# Substitutions in a helical minibinder against a SpoU-type methyltransferase domain

The starting design was a 73-residue minibinder whose three helices lay against a largely helical patch of its target, a tRNA/rRNA methyltransferase SpoU type domain-containing protein from Verrucomicrobiaceae. All structures and binding effects here are model predictions, and experiments might show something different.

Target sequence: MEPDWLKTLRTQLDTRNDPWVVLEGQKSVEAAIAGWWEVPGVLVAEDHPWEAPVWSGLELLRRGRNEMDDLADPSTHEGVLGLAKLPNETGDVAAFMKGLEPEALLVVCPRLDDPALIGEIVRGADAFDAAGVIFGAEGMSPFEPEAVRASGSTVFKLPVRIADGGMVLRCLLTAGFQLIGLDDSADAMPASNLPDLASRRALILGEEDGRLGRFWRKACNLRVRGDADTVLSHLAL

Starting binder sequence: SEDDEILARPWKGASSDDAPNSDVLAFLSAHIEIVERELRDAINSEDRDEERIRLLIAQLEHLIRLYESFAND

In silico complex, binder last:
């Protein structure tokens, strides 16, 4: 009888349903463990030397390389596949807001589908000491394996939340956040022109074309143009 | 709760230019009604929290301005 987590892993490699995160490769598995995420099990190729840390308590099973290659792309798993449970708080933006300091920077991504860009954003938010990143539910999950790899495993370190845009807007306003939109449009101001900002500030990122959708263009207090790292350097506390 | 379920519903086209103004206005109207109720409850609460009331008023003002912006669009 195969353990429940392995049955779940097989399903999630095709279906990708909450509350599960598929971990492809040794680096992703190690990062989830180091981030104290719940990792019920890891599948390791019989010829692969990786061993789980004794303190992790996870179940490690070894399988033939051909079975693992049937589950996922050999170039991504490289002999290691794992399953992590998405923390229950991932969907709870309201509770997240209650724990924030009076001075706080957030990054918000209403809709992105490019995993490389998602990874860069999570890394950038961490690099500028953002309190977390909130992703809209309409875009790609930052926990898709491709996005996890692109983030260099930062998604297991920095607080990441996923919620529908209405919930995100409500929570930001209730918590007193100034909303600054990153918008690649001629009527947005250059980053050098940003005024003094509120102690709680959120950068709302545009889609892959650098443009905010109509709703967020209207909802933001300010709109700024420039690359995300430059803008984050101006917003950093 | 029922309010959390209403607010968590996908708001079609909220992140794109495609949304009909009527869908956005319905979404904003529902949010405004919920915040108005929360504000009334907070004002009438025995454990009145003035900071929460101030933030709810600001949230409501922002939502109304946004509603008016789409209504005039």
């Amino acid at each position: 009888m195969e353990p429940d987590w392995l049955k779940t892993l097989r399903t999630q490699l095709d279906t990708r349903n909450d509350p599960w995160v598929v971990l492809e490769g040794q680096k992703s598995v190690e990062a989830a463990i180091a981030g104290w995420w719940e990792v019920p099990g890891v599948l390791v190729a019989e010829d692969h030397p990786w061993e789980a840390p004794v303190w992790s308590g996870l179940e490690l099973l070894r399988r033939g390389r051909n079975e693992m290659d049937d589950l996922a792309d050999p170039s991504t798993h490289e002999g290691v596949l794992g399953l992590a449970k998405l923390p229950n708080e991932t969907g709870d933006v309201a509770a997240f807001m209650k724990g924030l300091e009076p001075e706080a920077l957030l990054v918000v991504c209403p809709r992105l589908d490019d995993p490389a860009l998602i990874g860069e954003i999570v890394r950038g938010a961490d690099a500028f000491d953002a309190a977390g990143v909130i992703f809209g539910a309409e875009g790609m999950s930052p926990f898709e394996p491709e996005a996890v790899r692109a983030s260099g495993s930062t998604v297991f370190k920095l607080p990441v939340r996923i919620a529908d845009g209405g919930m995100v807007l409500r929570c930001l306003l209730t918590a007193g956040f100034q909303l600054i939109g990153l918008d690649d449009s001629a009527d947005a101001m250059p980053a050098s022109n940003l005024p003094d900002l509120a102690s709680r500030r959120a950068l709302i990122l545009g889609e892959e074309d650098g443009r905010l959708g109509r709703f967020w263009r209207k909802a933001c207090n300010l709109r700024v143009r420039g690359d995300a790292d430059t803008v984050l350097s101006h917003l950093a506390l | 709760s029922e309010d959390d379920e209403i607010l968590a519903r996908p708001w079609k086209g909220a992140s794109s230019d495609d949304a009909p103004n009527s869908d956005v206005l319905a979404f904003l109207s529902a949010h405004i009604e919920i915040v108005e109720r929360e504000l009334r409850d907070a004002i009438n609460s025995e454990d009145r929290d003035e900071e929460r009331i101030r933030l709810l008023i600001a949230q409501l003002e922002h939502l109304i301005r946004l509603y008016e912006s789409f209504a005039n669009d």

Two stretches of the target formed most of the site, one running from G165 to T174 and the other from R214 to A219. The binder's W11, V24 and F27 gathered around the target's G165, G166 and F215. From the binder's third helix, Q59, H62 and L63 met the target's L173, while L66 and F70 covered F215 and K218. Around these contacts, the binder's E38 paired with the target's R170, and its D17, A19, N21 and D73 engaged R214.

Each trial made one substitution in the binder and was compared with the template, meaning the best design up to that point.

## Trial 1: H31F

H31F was computed to be strongly favorable. In the binder's second helix, H31 had only grazed the target's G166 and R170, whereas F31 settled against L169, R170 and L173. Two leucines and the aliphatic stem of an arginine make a largely nonpolar surface, which probably suited a phenyl ring better than a polar imidazole. Elsewhere, the binder's D4 came against the target's M167, and its D73 lost the salt bridge to R214. This variant became the template.

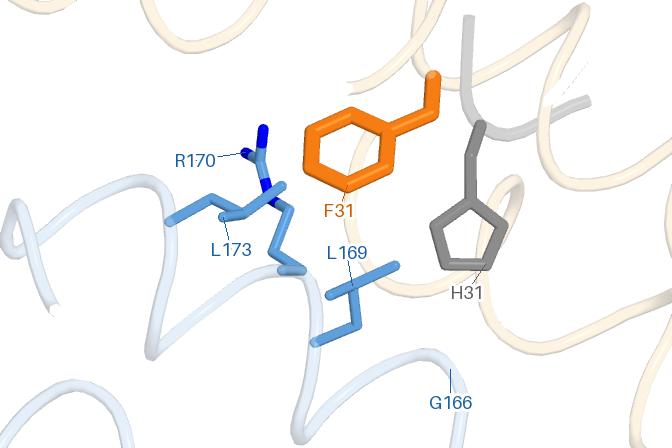
H31F beside the target's G166, L169, R170 and L173, with the old side chain in gray, the new one in orange and target residues in blue. The close-ups each come from a single predicted structure, whose polar contacts are dashed; only those that persist from model to model count as bonds in the text.

## Trial 2: R65L

The R65L variant ranked far lower than the template. R65, in the third helix, had donated a hydrogen bond to the backbone of the target's K218. Leucine has no side-chain donor and merely brushed the target's N221. The binder moved on the site, and its A19 and N21 lost their hydrogen bonds to R214, suggesting that the arginine had helped hold it in register.

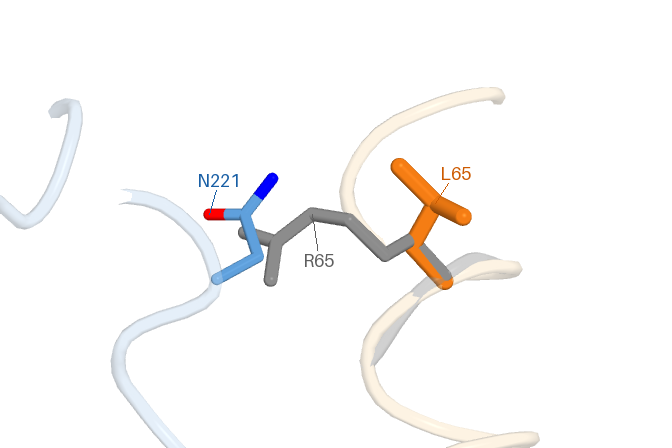
R65L near the target's N221, with the old binder superposed on the new pose.

## Trial 3: A14H

A14H was computed to be roughly neutral. A14, in the first helix, had no consistent contact with the target, and histidine reached only the fringe of the target's E138. There seemed to be room for a larger side chain but little for it to do, so A14 was kept.

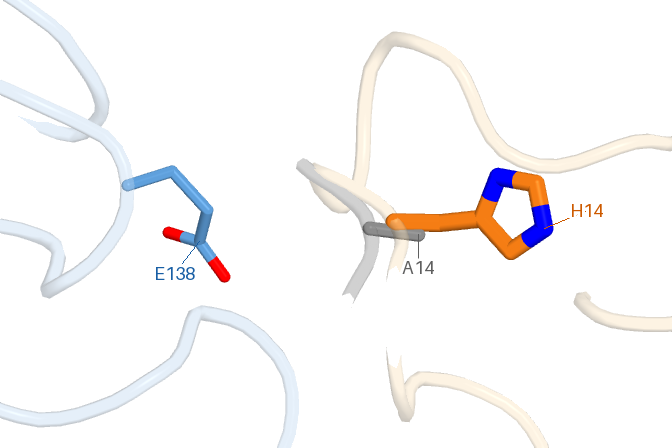
A14H alongside the target's E138.

## Trial 4: L66N

The calculation heavily disfavored L66N. The third-helix leucine had rested against the target's K218 and A219, and asparagine retained only K218. The binder repositioned, making new contacts through its first helix while F27 left the target's G166 and F31 left R170. A polar amide was probably a poor match for the methyl of A219 and the hydrocarbon stem of K218.

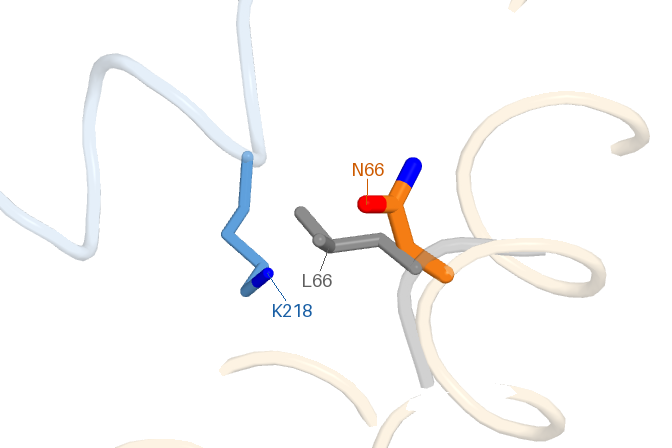
L66N and the target's K218, with the old binder overlaid on the new pose.

## Trial 5: D4G

With D4G, the design ranked about level with the template. Near the start of the first helix, D4 had touched the target's M167 and formed a salt bridge with R170, and glycine preserved neither interaction. However, the binder's L7 and W11 gained backbone hydrogen bonds to the target's R170 and D164, respectively, which may have compensated. The template kept D4.

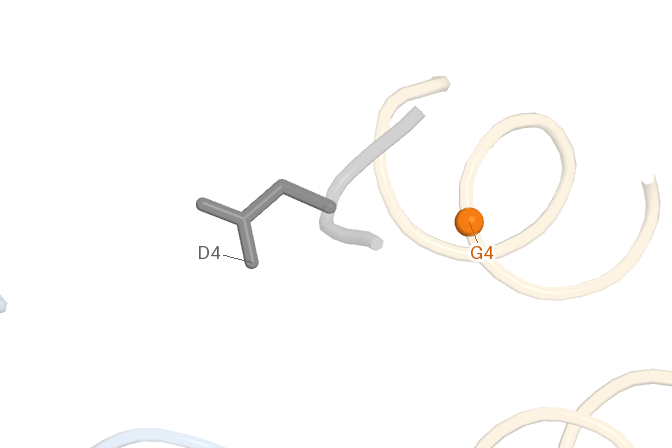
D4G, with the old binder superposed on the new pose and no target residue near enough to draw.

## Trial 6: D3A

The D3A variant was expected to be a much weaker binder. D3 had made only glancing contact with the target's R170, and alanine made no lasting contact at all. Yet the binder changed position, and A19 and N21 lost their hydrogen bonds to the target's R214. So faint an original contact does not explain the size of the effect, although the aspartate may have contributed attraction to R170 or stabilized the start of its helix.

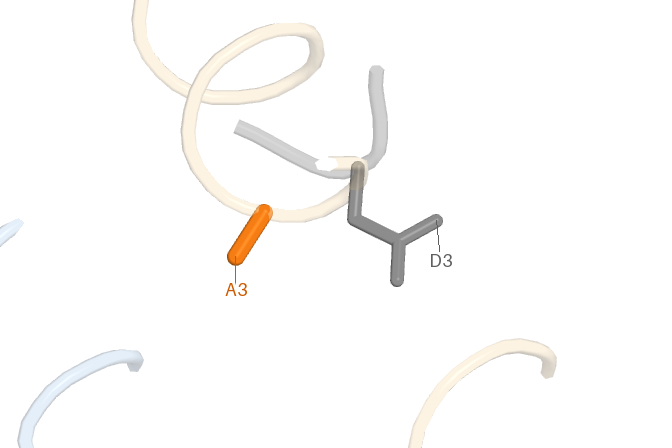
D3A, with the old binder overlaid on the new pose and no target residue within drawing range.

## Trial 7: R65F

R65F was computed to be strongly unfavorable. Phenylalanine lay against the target's N221 but could not replace the arginine's hydrogen bond to the K218 backbone. The binder again moved, with its W11 leaving the target's F215 and its A19 releasing R214. Since leucine and phenylalanine both fared badly, the polar end of R65 probably mattered more than added nonpolar contact.

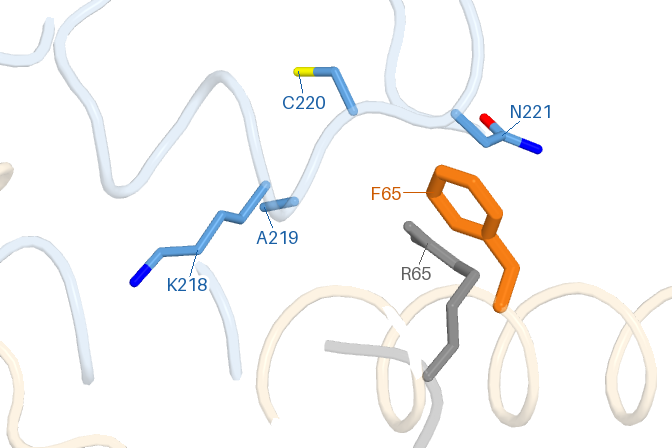
R65F among the target's K218, A219, C220 and N221.

## Trial 8: L66Q

L66Q ranked far below the template. Glutamine stayed against the target's K218 and even hydrogen-bonded to it, but like asparagine it gave up A219. In the altered pose, the binder's H62 lost both its contact with L173 and its hydrogen bond to the A219 backbone. The two amides together suggested that this position needed nonpolar packing, for which a new hydrogen bond was no adequate exchange.

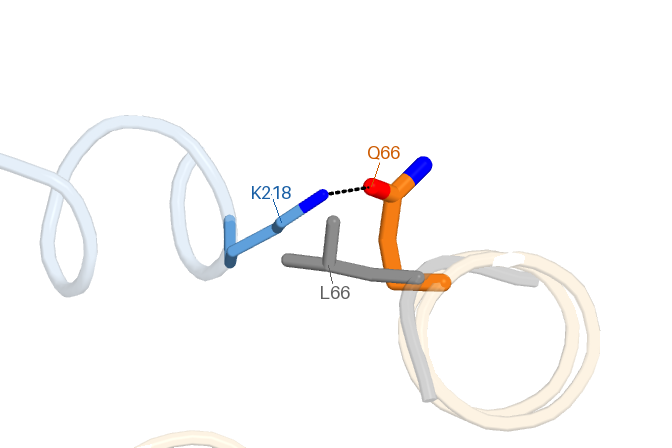
L66Q next to the target's K218, with the old binder superposed on the new pose.

## Trial 9: L55R

L55R was expected to make a far weaker binder. L55, in the third helix, had just skimmed the target's G176, and arginine found no stable partner. The binder was displaced, and D17 and A19 lost hydrogen bonds to the target's R214. The local contacts leave this result unexplained. Possibly the leucine supported the binder's own fold, or extra positive charge was unwelcome near a site rich in basic residues.

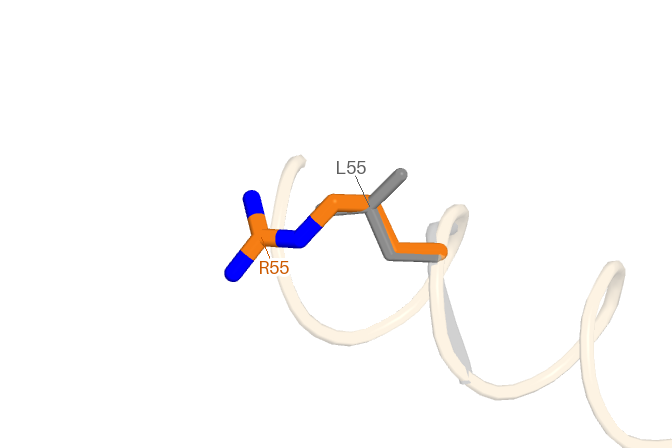
L55R, with the old binder overlaid on the new pose and no target residue close enough to show.

## Trial 10: D17G

D17G was disfavored by the calculation. From the loop after the first helix, D17 had contacted the target's G213 and hydrogen-bonded to the R214 backbone, although it also sat near the like charge of E207. Glycine removed that potential repulsion but kept only marginal contact with R214 and F215. The binder's D73 regained its salt bridge to R214, yet the lost anchor and a more flexible loop apparently cost more.

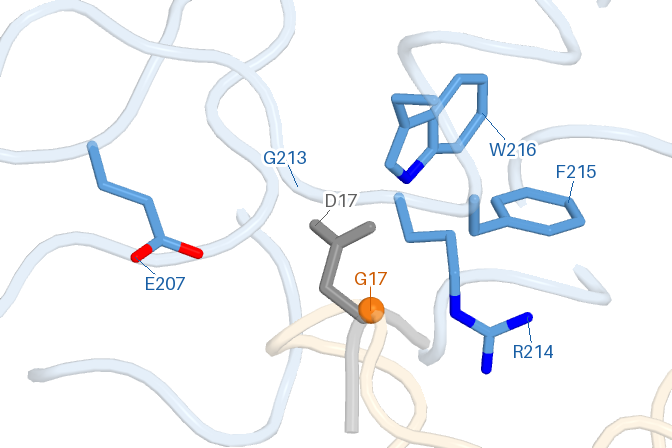
D17G near the target's E207, G213, R214, F215 and W216.

## Trial 11: F70L

The F70L variant ranked lower than the template. At the end of the third helix, F70 had spanned the target's R214, F215 and K218. Leucine held the last two but no longer reached R214, and the binder's F31 also lost L169. A broad aromatic face can lie against both another ring and long basic side chains, and the smaller leucine probably covered this surface less well.

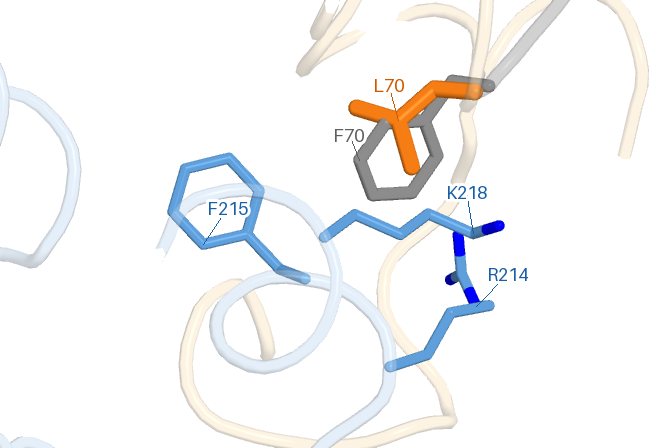
F70L against the target's R214, F215 and K218.

## Trial 12: N21D

The calculation was essentially indifferent to N21D. At the start of the second helix, the asparagine's hydrogen bond to the target's R214 became a salt bridge. The binder's D73 also paired with R214, while A19 lost its backbone hydrogen bond to that residue. The arginine seemed to trade partners without net benefit, and N21 stayed.

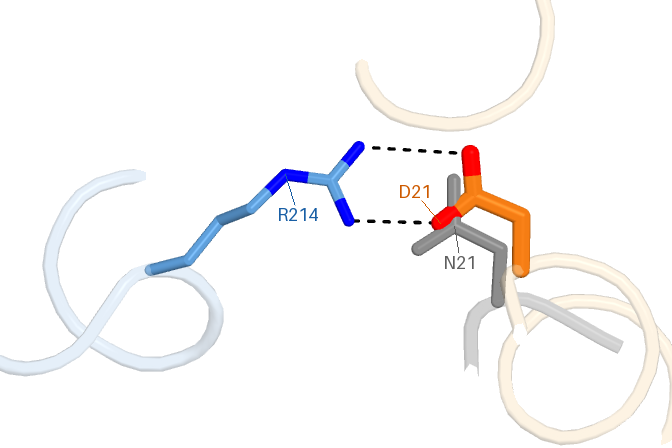
N21D beside the target's R214.

## Trial 13: F31L

F31L was computed to be unfavorable. Leucine maintained contact with the target's R170 but lost L169 and L173, and a new contact between the binder's L55 and the target's G176 did not make up the difference. Nonpolar character alone therefore seemed insufficient at position 31, where the reach and flat shape of the phenyl ring probably counted too.

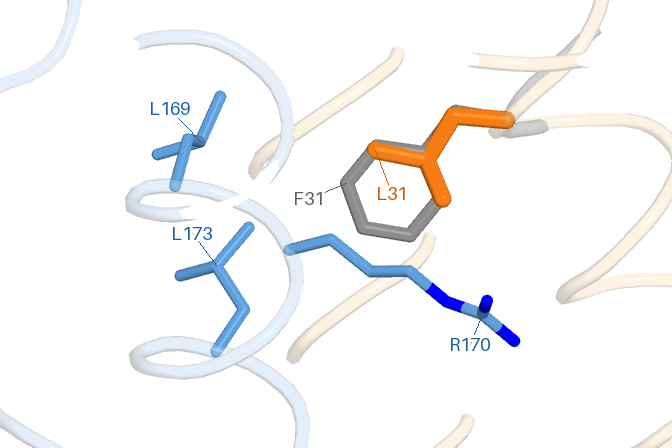
F31L facing the target's L169, R170 and L173.

## Trial 14: F70K

F70K was heavily disfavored by the calculation. The model could not place this variant on the target with confidence, so no new contacts could be assigned. Lysine would remove the ring that had covered the target's R214, F215 and K218 and bring a positive charge between two basic side chains. That plausibly explains why it cost more than leucine had.

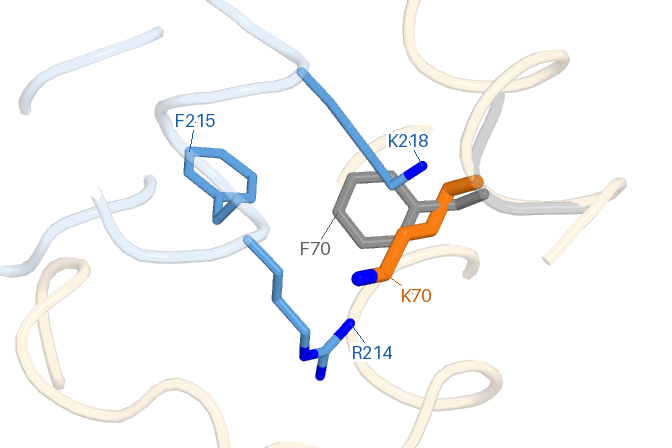
F70K near the target's R214, F215 and K218, with the variant superposed on the earlier design's pose.

## Trial 15: F31Y

The F31Y variant was expected to be a much weaker binder than the template. Tyrosine left the target's L169, R170 and L173 and lay against T174 instead. The whole binder shifted with it, breaking the hydrogen bonds from its A19 and N21 to R214. Only a hydroxyl had been added, so the patch probably lacked either room or a polar partner for it. Histidine, leucine and tyrosine had now all ranked below phenylalanine here.

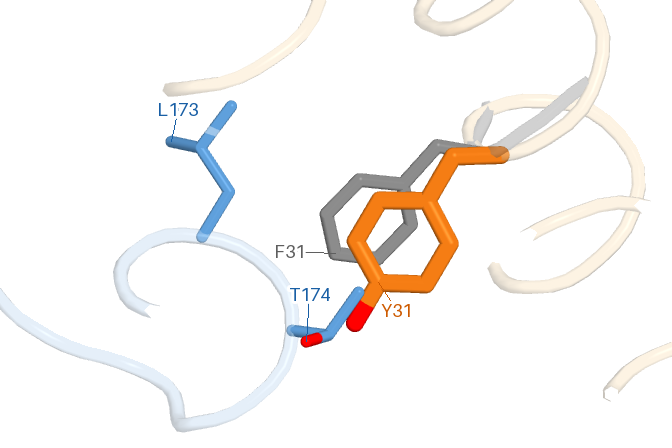
F31Y by the target's L173 and T174, with the old binder overlaid on the new pose.

## Trial 16: Q59K

Q59K ranked much lower than the template. In the third helix, Q59 had leaned on the target's L173, whereas lysine made no persistent contact. The binder adopted a different pose, in which D17 and A19 lost hydrogen bonds to the target's R214. Repulsion from the target's R170, on the same helix as L173, may have contributed.

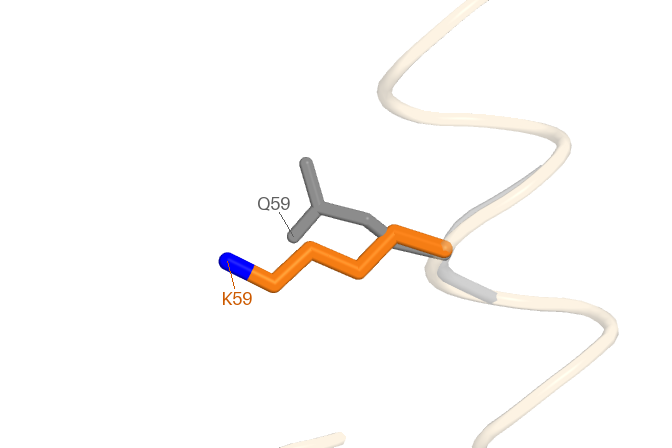
Q59K, with the old binder superposed on the new pose and no target residue close enough to draw.

## Trial 17: Q59E

Q59E was favored by the calculation. Glutamate kept the contact with the target's L173, extended it to T174 and formed a hydrogen bond with that threonine. Elsewhere, the binder's S15 gained a backbone hydrogen bond to the target's R111, while F31 lost L173. A carboxylate is a good acceptor for a threonine hydroxyl, and the contrast with lysine suggested that negative charge suited this neighborhood, although no salt bridge from E59 appeared. This variant became the template, carrying H31F+Q59E.

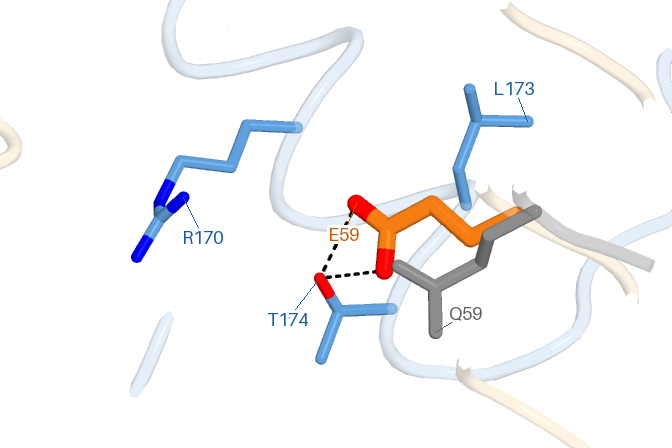
Q59E alongside the target's R170, L173 and T174.

## Trial 18: L7E

L7E was computed to be highly unfavorable. Both leucine and glutamate at this first-helix position only brushed the target's R170, and the new carboxylate formed no salt bridge with it. The binder's E59 paired with R170 instead, while W11 lost its hydrogen bond to the target's E138 and its contact with D164. The direct contacts explain little, but the leucine may have helped seat the first helix and so position W11. The template retained L7.

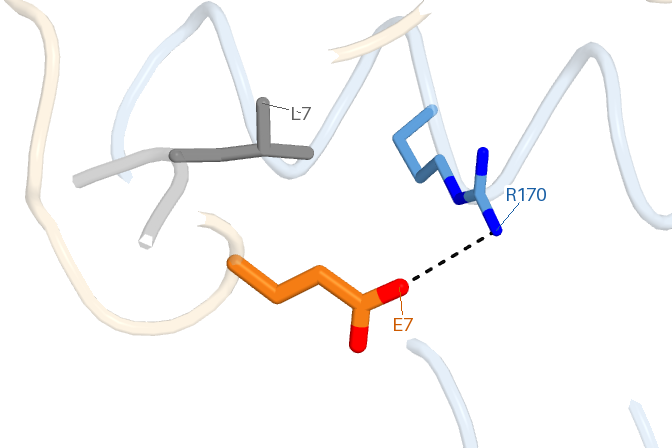
L7E near the target's R170, with the old binder overlaid on the new pose.

## The final design

The best design overall was H31F+Q59E. It was expected to be a much stronger binder than the starting design, and its interface was modelled with confidence.

Final binder sequence: SEDDEILARPWKGASSDDAPNSDVLAFLSAFIEIVERELRDAINSEDRDEERIRLLIAELEHLIRLYESFAND

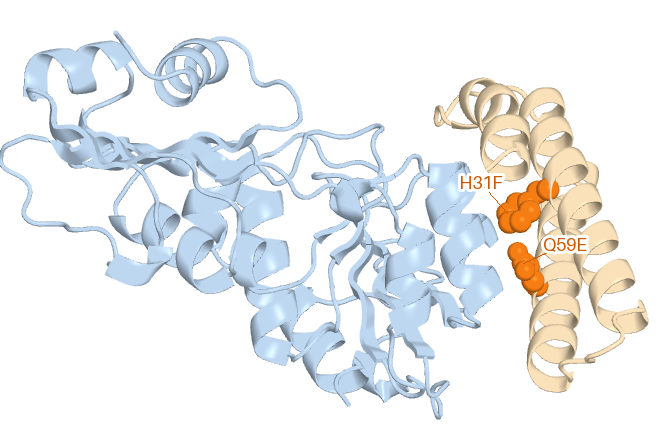
The final complex, with the target in pale blue, the binder in pale orange and the substituted side chains F31 and E59 as orange spheres.

## What this target wants from a binder

The predictions favored nonpolar side chains of the right shape across the middle of the site. On the binder, that meant phenylalanine at 31 against the target's L169 and R170, leucine at 66 against F215, K218 and A219, and phenylalanine at 70 across R214, F215 and K218. The binder's W11, V24, F27, H62 and L63 completed this surface, although none was varied.

Around that center, the predictions favored specific polar partners: the binder's E59 for the target's T174, and its D17 and R65 for the backbones of R214 and K218. The binder's D3, D4 and E38 formed salt bridges with R170 in the final model. D3, L7 and L55 were best left alone despite looking peripheral, whereas positions 4, 14 and 21 each tolerated the substitution tried.

The calculations argued against amides at 66, nonpolar replacements at 65, glycine at 17, leucine at 31 or 70, and a hydroxyl on the ring at 31. New positive charge at 55, 59 or 70 was strongly disfavored on this basic site, but negative charge was no general remedy, being computed to help at 59, change little at 21 and cost heavily at 7.